# A Minibinder for the Active-Site Face of a Bacterial Prolyl Isomerase

A binder for this site must satisfy two kinds of surface at once. One part is a greasy hollow lined with aromatic rings and valine, which rewards nonpolar groups and punishes buried charge left unpaired. Around it lie acidic and basic side chains and exposed strand backbone, which call for matched charges and hydrogen bonds. The target is a peptidyl-prolyl cis-trans isomerase from Alphaproteobacteria, an enzyme that speeds the rotation of peptide bonds preceding proline. The binder is a minibinder of 78 residues.

Both the complexes and the binding outcomes described here are computed predictions, not laboratory measurements.

Target sequence: MTTDSAAFLERVRAQPGVEAFASGLLVERLSLGADQTLPRPEASASVLVHYEGKLADGSIFDSSFARNSPAEFPLNAVVKGFSEAIQQMRPGDEIVATFPHELGYGAAGRPPVIPQSAPLQFRILLLSFFDKASGKRVGAA

Starting binder sequence: SFEERLIRFLRSLGFSEEEIREFLEAMGYDPESREYMRSFLDFVESGRFPMPMSDDYYEAIREYLREFLEELKRRRRQ

Computed backbone of the complex, before any changes:
């Protein structure tokens, strides 16, 4: 973790309303879904989300909002911080998730887009999730 | 067609021809899972490497879909 990365993470952690997890994940809840009785997805689910990813300098490296098209991800196929963050959500929730490189692309990064040891920040709107064991989709499409 | 898209995708992931046939058959009996798979294929075929995907996402997707096939088969036996 670089000195600039540590300072960025500390600034986010210090903001009001940010919840810190033991993993190093930081979550700010922007809004809650209309039906808070819906379950959260488990690690084995596939999720339909809108997302926007930023580096610590504020540059956007990917956005489903910019494409006007949500994305479907099996949670076992995404970086650890993204998966853990979504497991804290119910359909309709919108959050900002921030996490150190250990929960992202690690010390190596993913050149040329993600630098070495980069913390990542994602704005995430969970639309729905699919539970393959039950064959049911939870949440509004 | 959906079937041609699914066959092509599963082959690219290294599924056997028997596994592919089992997938197609099982989804003929499970419309919600079929609709999920259509949505998933629509995203995959966008041709973009999506961030937040992990570096090992290809193997992870294969494992997810292998487990999914087993769940489809379990539900058909009930």
């Amino acid at each position: 973790m670089t000195t600039d990365s540590a300072a960025f993470l500390e600034r986010v952690r210090a903001q009001p309303g940010v919840e810190a997890f033991a993993s190093g994940l930081l979550v700010e809840r922007l809004s809650l879904g209309a039906d808070q009785t819906l379950p959260r997805p488990e690690a084995s689910a596939s999720v339909l989300v809108h997302y926007e990813g930023k580096l610590a300098d504020g540059s956007i490296f990917d956005s489903s909002f910019a494409r006007n098209s949500p994305a479907e991800f099996p949670l076992n196929a995404v970086v650890k911080g993204f998966s853990e963050a979504i497991q804290q959500m119910r359909p309709g929730d919108e959050i900002v998730a921030t996490f150190p490189h250990e929960l992202g692309y690690g010390a190596a990064g993913r050149p040329p887009v993600i630098p070495q040891s980069a913390p990542l920040q994602f704005r995430i709107l969970l639309l729905s999730f699919f539970d393959k064991a039950s064959g049911k989709r939870v949440g509004a499409a | 067609s959906f079937e041609e898209r699914l066959i092509r995708f599963l082959r690219s992931l290294g599924f056997s021809e028997e596994e592919i046939r089992e997938f197609l058959e099982a989804m003929g009996y499970d419309p919600e899972s079929r609709e999920y798979m259509r949505s998933f294929l629509d995203f995959v075929e966008s041709g973009r490497f999506p961030m937040p995907m992990s570096d090992d996402y290809y193997e992870a997707i294969r494992e997810y879909l292998r487990e999914f096939l087993e769940e489809l088969k379990r539900r058909r036996r009930q």

On the target, Y51, F73, V78, F82 and F122 form the hollow. D62, R67 and R110 supply charge nearby, while E72, F130, K132 and K136 lie along the strands and a loop to one side. The starting binder reaches the hollow with a loop, residues 48 to 55, whose P52 sits among the aromatic rings. The helices on either side of that loop, helix 3 and helix 4, cover the rest. This starting design is the first current lead.

## 1. Mutant P50S + R75Y

This mutant is predicted to diminish binding strongly, so the current lead stays as it is. In the binder's loop, P50 rests against target F73; S50 only grazes D62 and R110. Near the end of helix 4, the R75 side chain hydrogen-bonds to the backbone of K132 and A133, and Y75 makes similar bonds to A133, S134 and G135. Binder residue D55 also loses its salt bridge with R110. That lost charge pair may contribute, but the two mutations cannot be separated.

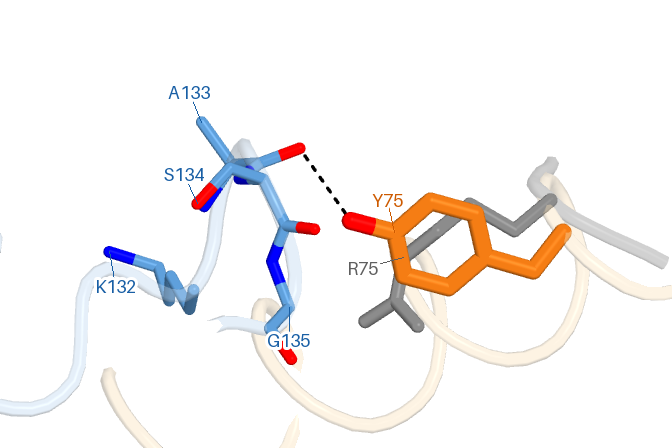
Close-up of R75Y near target residues K132, A133, S134 and G135, with the old side chain in gray, the new one in orange and the target's residues in blue. Throughout, dashed lines are the polar contacts of just the one model drawn; the text goes by what most predictions agree on, which may be fewer bonds.

## 2. Mutant Y36R + F40W

Binding is predicted to diminish greatly, and the current lead is kept. Both positions are on helix 3. Y36 hydrogen-bonds to target S46 and lies against E72 and F130, while F40 covers E72 and P74. The mutant has no reliably modeled placement, so its new contacts cannot be read. Losing the Y36 ring beside F130 is a plausible cost, though F40W may share the blame.

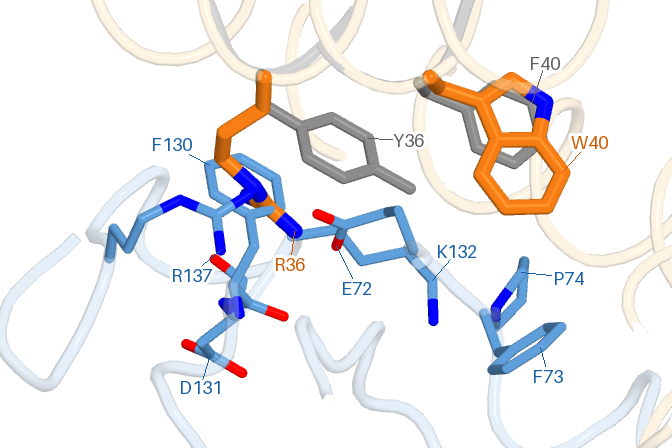
Close-up of Y36R and F40W, laid onto the earlier design's pose, near target residues E72, F73, P74, F130, D131, K132 and R137.

## 3. Mutant F68M

This single mutation is predicted to boost binding, and the mutant becomes the current lead. F68, on helix 4, touches target F130 and K132, and M68 keeps both contacts. Elsewhere in the binder, P50 gains contact with Y51 while F49 gives up R110. These small shifts do not explain the gain; they show only that a flexible nonpolar side chain can take the place of the ring here.

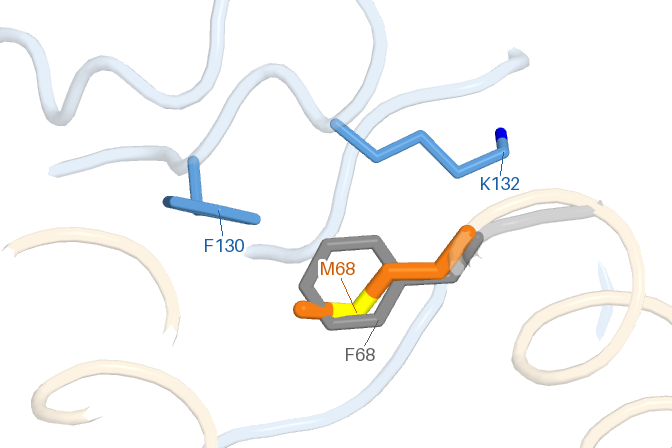
Close-up of F68M beside target residues F130 and K132.

## 4. Mutant P50N + Y57D

The prediction is a large loss of binding, and the F68M design remains the current lead. P50 touches target Y51 from the loop, and Y57, at the start of helix 4, makes only slight contact with A77 and R110. No dependable pose emerges for the mutant. Both mutations swap a largely nonpolar group for a more polar one, which probably suits this greasy region poorly, but neither can be blamed alone.

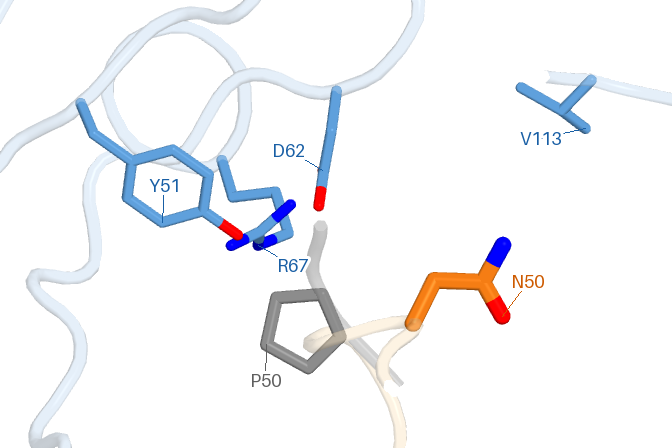
Close-up of P50N near target residues Y51, D62, R67 and V113.

## 5. Mutant E67K

On its own, this mutation is predicted to diminish binding severely, and the current lead does not change. E67, on helix 4, lies against target K132 and forms a salt bridge with it. K67 has no trustworthy modeled position. The likely reason is charge: lysine puts a positive group where the target already has one, turning attraction into repulsion.

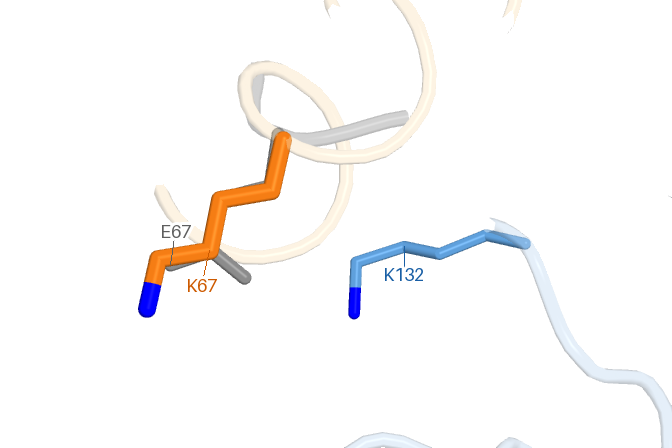
Close-up of E67K, laid onto the earlier design's pose, near target residue K132.

## 6. Mutant F43E + P52V

This pair is predicted to diminish binding by a wide margin, leaving the current lead in place. F43, on helix 3, covers target A71, E72 and F73. P52 fills the hollow against Y51, F73, V78, F82 and F122, and its backbone bonds to that of V79. The mutant's pose is too uncertain to interpret. E43 would bring negative charge close to E72, a probable penalty, but the contribution of P52V is not isolated.

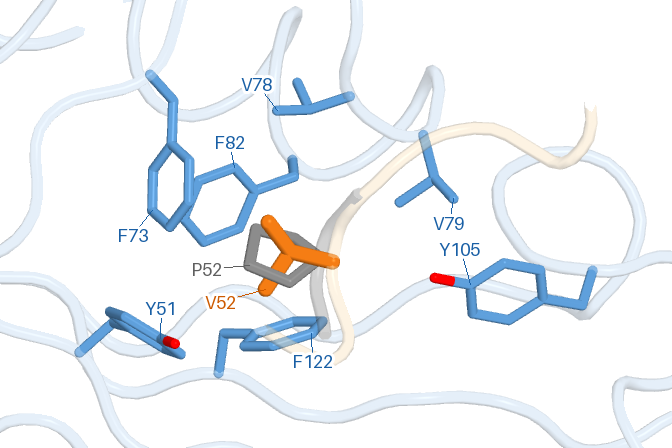
Close-up of P52V near target residues Y51, F73, V78, V79, F82, Y105 and F122.

## 7. Mutant Y36K + P52N

A large drop in binding is predicted, and the current lead carries on. The mutations fall in two separate regions: Y36 contacts target S46, E72 and F130 from helix 3, while P52 occupies the aromatic hollow. Neither replacement can be placed with confidence. Polar N52 is probably a poor match for so nonpolar a pocket, although Y36K could account for part or all of the loss.

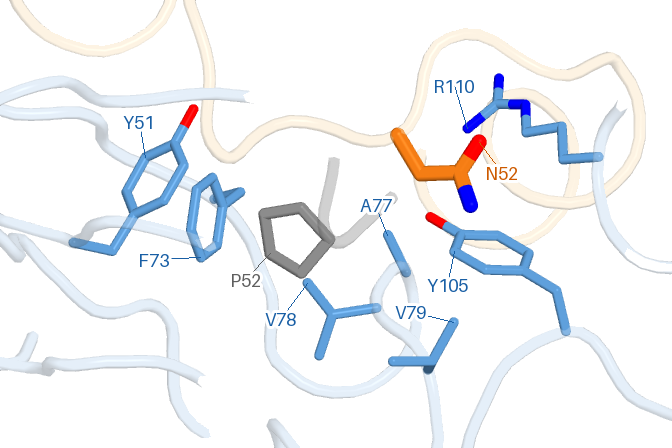
Close-up of P52N, laid onto the earlier design's pose, near target residues Y51, F73, A77, V78, V79, Y105 and R110.

## 8. Mutant F40I + F43N

Together these helix 3 mutations are predicted to boost binding, and the mutant becomes the current lead, now carrying F68M, F40I and F43N. I40 keeps contact with target E72 but gives up P74. N43 exchanges the packing of F43 on A71, E72 and F73 for a side-chain hydrogen bond to the backbone of E72. That polar bond may repay the lost ring contacts, though the pair does not show which mutation helps.

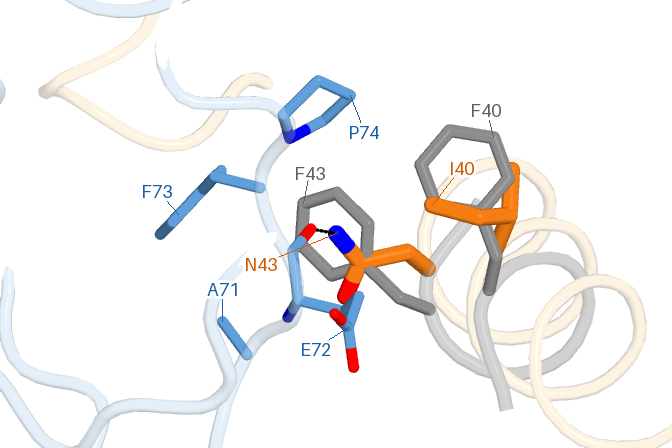
Close-up of F43N and F40I near target residues A71, E72, F73 and P74.

## 9. Mutant E32H + E71I

This mutant is predicted to diminish binding, so the current lead holds. On helix 3, E32 forms a salt bridge with target K136, whereas H32 makes only passing contact with F130 and G135. On helix 4, I71 stays against K132 and A133, as E71 does. Nearby, R74 loses its hydrogen bond to the backbone of A133, and R75 loses contact with S134. The missing E32–K136 charge pair is a likely contributor, but not an isolated one.

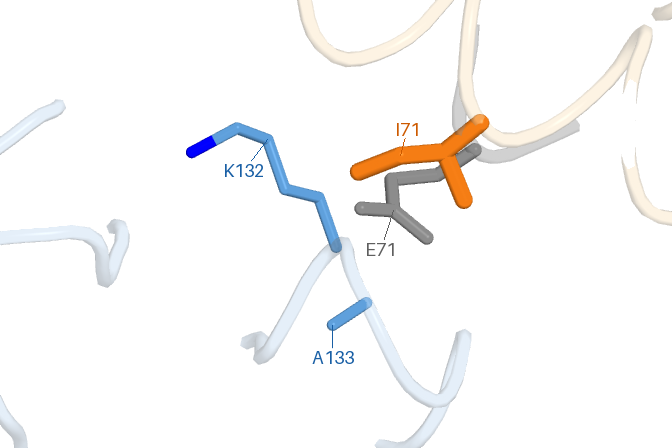
Close-up of E71I beside target residues K132 and A133.

## 10. Mutant I40L + P50A

Binding is predicted to improve with this pair, which joins F43N and F68M in the current lead. L40 touches target E72 and regains the contact with P74 that I40 lacks. In the loop, A50 gives up the contact of P50 with F73 and merely brushes Y105 and R110. N43 also gains contact with A71. The better nonpolar cover from L40 may help, but its effect cannot be separated from that of P50A.

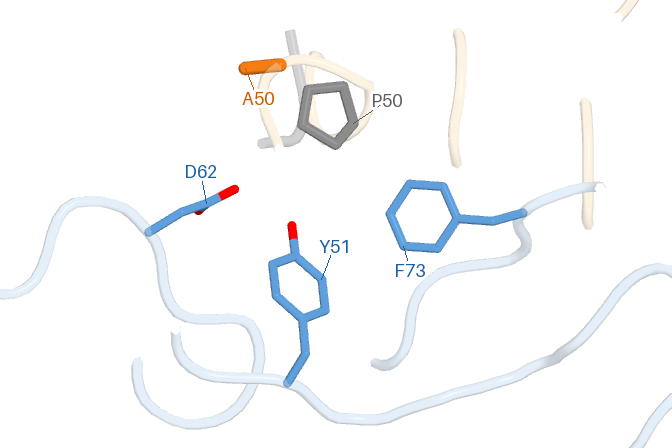
Close-up of P50A near target residues Y51, D62 and F73.

## 11. Mutant Y64L

Alone, this mutation is predicted to diminish binding drastically, and the current lead stands. Y64, on helix 4, lies across target S46, P74 and K132. L64 has no dependable modeled pose. Leucine is nonpolar but smaller and without a ring, so the loss probably reflects the need for a broad aromatic surface here.

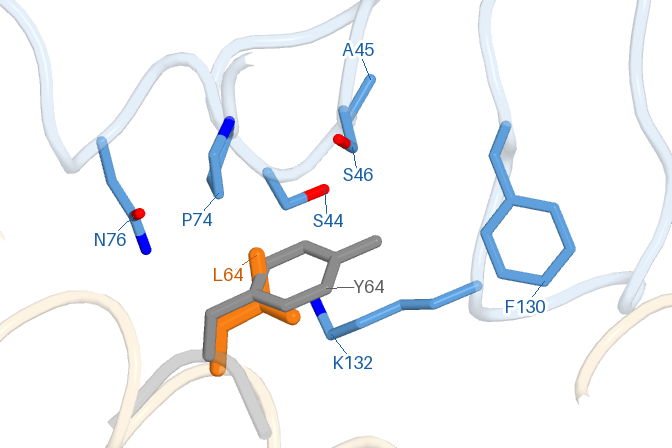
Close-up of Y64L near target residues S44, A45, S46, P74, N76, F130 and K132.

## 12. Mutant N43Y + R74L

The predicted effect is a severe loss of binding, and the current lead is retained. Y43 reaches target A71 and F73 but loses the side-chain hydrogen bond that N43 makes to the backbone of E72. On helix 4, L74 cannot replace the bond from R74 to the backbone of A133. Binder residues E32 and S39 also lose their polar contacts with K136 and E72. The shared loss of polar pairing is a reasonable explanation for the mutant as a whole.

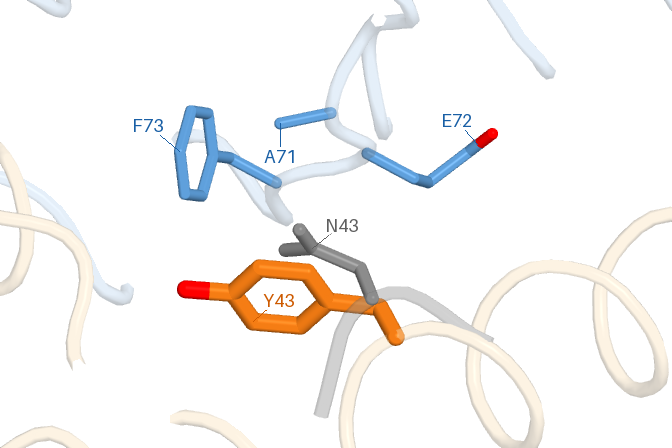
Close-up of N43Y near target residues A71, E72 and F73.

## 13. Mutant F49Y + P52L

This loop mutant is predicted to diminish binding, and the current lead is unchanged. Y49 touches target F73, where F49 has no lasting contact. L52 keeps every pocket contact of P52 and adds a backbone hydrogen bond to Y105, while S54 loses its contact with V78. On contacts alone the mutant looks at least as good, so the predicted loss remains unexplained.

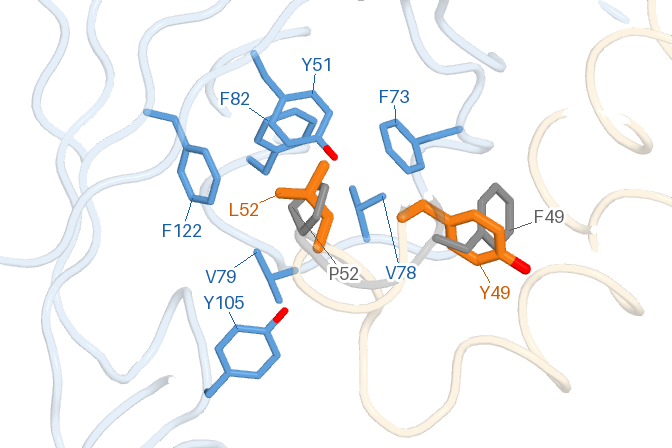
Close-up of P52L and F49Y near target residues Y51, F73, V78, V79, F82, Y105 and F122.

## 14. Mutant S39E + P52V

Binding is predicted to diminish sharply, and the current lead persists. On helix 3, S39 hydrogen-bonds to target E72; E39 still touches E72 but loses the bond. V52 retains the pocket contacts and the backbone bond to V79. D55 loses its salt bridge with R110. Setting one glutamate against another is a probable penalty, though P52V may add to it.

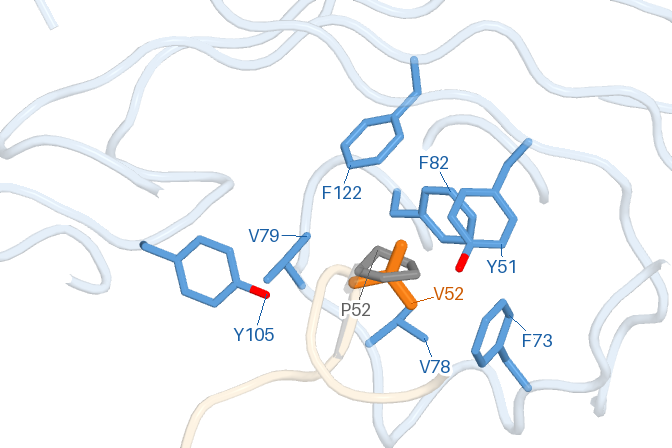
Close-up of P52V near target residues Y51, F73, V78, V79, F82, Y105 and F122.

## 15. Mutant Y64W

This mutation is predicted to leave binding about the same, so the current lead is not replaced. W64 keeps the contacts of Y64 with target S46, P74 and K132, extends to A45, N76 and F130, and hydrogen-bonds through its side chain to the backbone of S44. Both residues offer a large aromatic face, which probably explains why the exchange is tolerated; the added contacts bring no predicted gain.

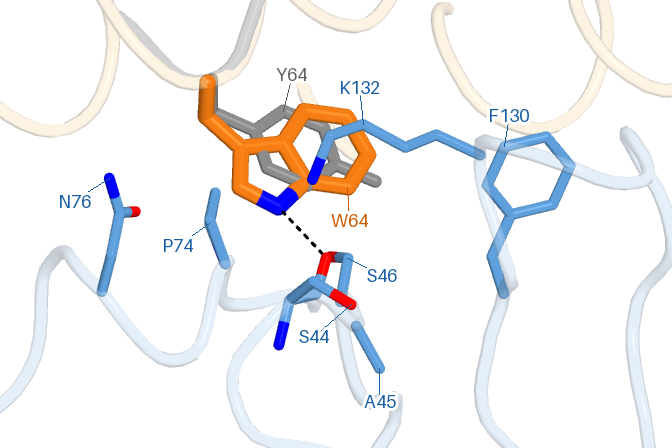
Close-up of Y64W near target residues S44, A45, S46, P74, N76, F130 and K132.

## 16. Mutant Y36H + R48H

No clear change in binding is predicted, and the current lead remains. H36 gives up target S46, keeps E72 and F130, and hydrogen-bonds to E72 and R137. In the loop, R48 sits near the like-charged R67, and H48 has no lasting contact. M68 loses F130. New polar bonds at position 36 may offset the lost contacts.

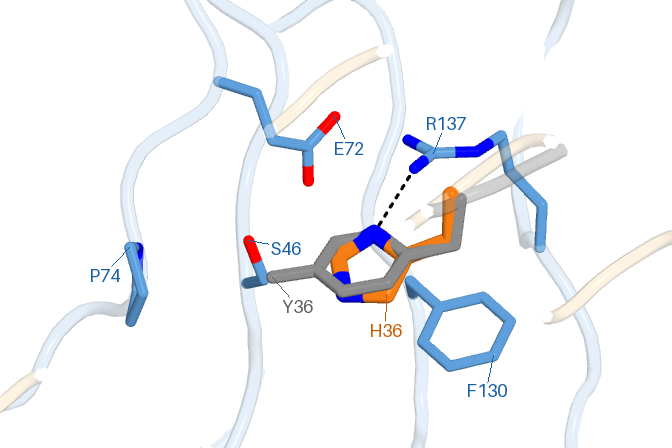
Close-up of Y36H near target residues S46, E72, P74, F130 and R137.

## 17. Mutant Y36H + M53P

Predicted binding is essentially level with the current lead, which is kept. H36 exchanges the S46 contact for hydrogen bonds to target E72 and R137. In the loop, P53 gives up A77 but keeps F73 and the backbone hydrogen bonds to Y105 and R110. Those retained bonds may be why the loop tolerates proline, even as M51 loses D62 and M68 loses F130.

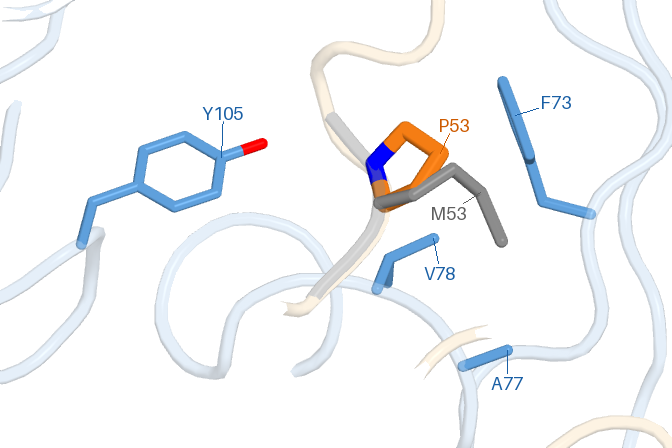
Close-up of M53P near target residues F73, A77, V78 and Y105.

## 18. Mutant Y36H + I61L

The prediction shows little difference in binding, and the current lead stays. H36 makes its hydrogen bonds to target E72 and R137 while giving up S46. On helix 4, I61 only skims P74 and A77, whereas L61 settles against P74. M68 loses F130. Exchanging one nonpolar side chain for another of equal size at position 61 is probably a mild change.

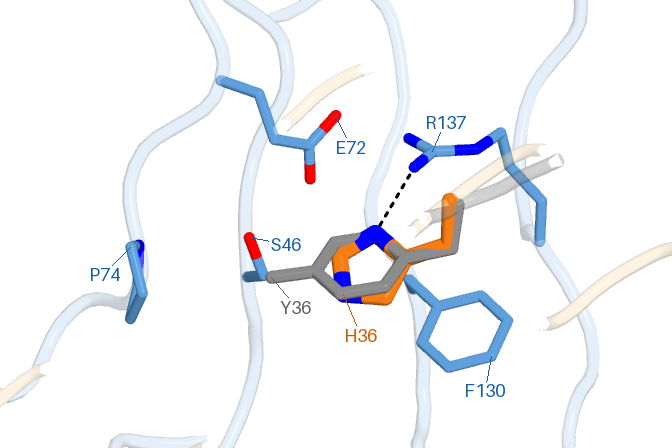
Close-up of Y36H near target residues S46, E72, P74, F130 and R137.

## 19. Mutant M51N + M53P

Binding is predicted to hold steady, and the current lead is not displaced. M51 lies against target F61, D62, R110, V113 and I114. N51 keeps F61 and I114, adds side-chain hydrogen bonds to Y105 and R110, and makes a backbone bond to Y51. P53 loses A77 but keeps its backbone bonds. Polar gains probably balance the lost nonpolar contact.

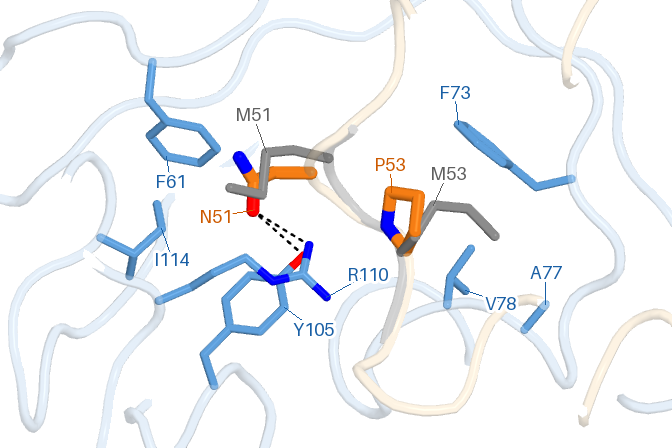
Close-up of M51N and M53P near target residues F61, F73, A77, V78, Y105, R110 and I114.

## The overall best design

The best design is the lead set by I40L + P50A. Relative to the start it carries F40L, F43N, P50A and F68M, and it is predicted to bind far better.

Final binder sequence: SFEERLIRFLRSLGFSEEEIREFLEAMGYDPESREYMRSLLDNVESGRFAMPMSDDYYEAIREYLREMLEELKRRRRQ

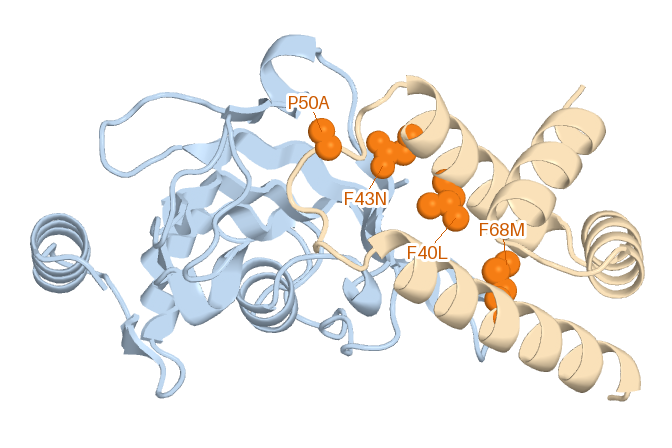
The whole final complex, with the target in pale blue, the binder in pale orange and the side chains that differ from the start as orange spheres.

## What this target wants from a binder

The clearest lessons come from mutations made alone. At position 64, the predictions favor a large aromatic side chain against target S46, P74 and K132: tyrosine and tryptophan score alike, while leucine fails badly. At position 67, they favor a negative charge facing K132 and strongly disfavor a positive one. At position 68, methionine is preferred to phenylalanine beside F130 and K132.

The other lessons rest on paired mutations and are less certain. Position 40 appears to suit a mid-sized nonpolar residue, with leucine in the best design. Position 43 seems to favor asparagine, which can bond to the backbone of E72; the mutants with glutamate or tyrosine there fare much worse. Position 36 accepts tyrosine or histidine, whereas both mutants with a lysine or arginine there lose heavily. At position 50, alanine appears in a better design, and serine and asparagine in much poorer ones.

In the hollow, P52 is the safest choice: every mutant that replaces it is predicted to bind worse, even when the pocket contacts survive, although it is never changed alone. Nearby, positions 51 and 53 look more forgiving. The predictions also favor keeping E32 opposite K136, S39 beside E72 and R74 near the backbone of A133, since mutants that lose these contacts do worse. Above all, avoid placing like charges together, as with lysine against K132 or, more tentatively, glutamate near E72.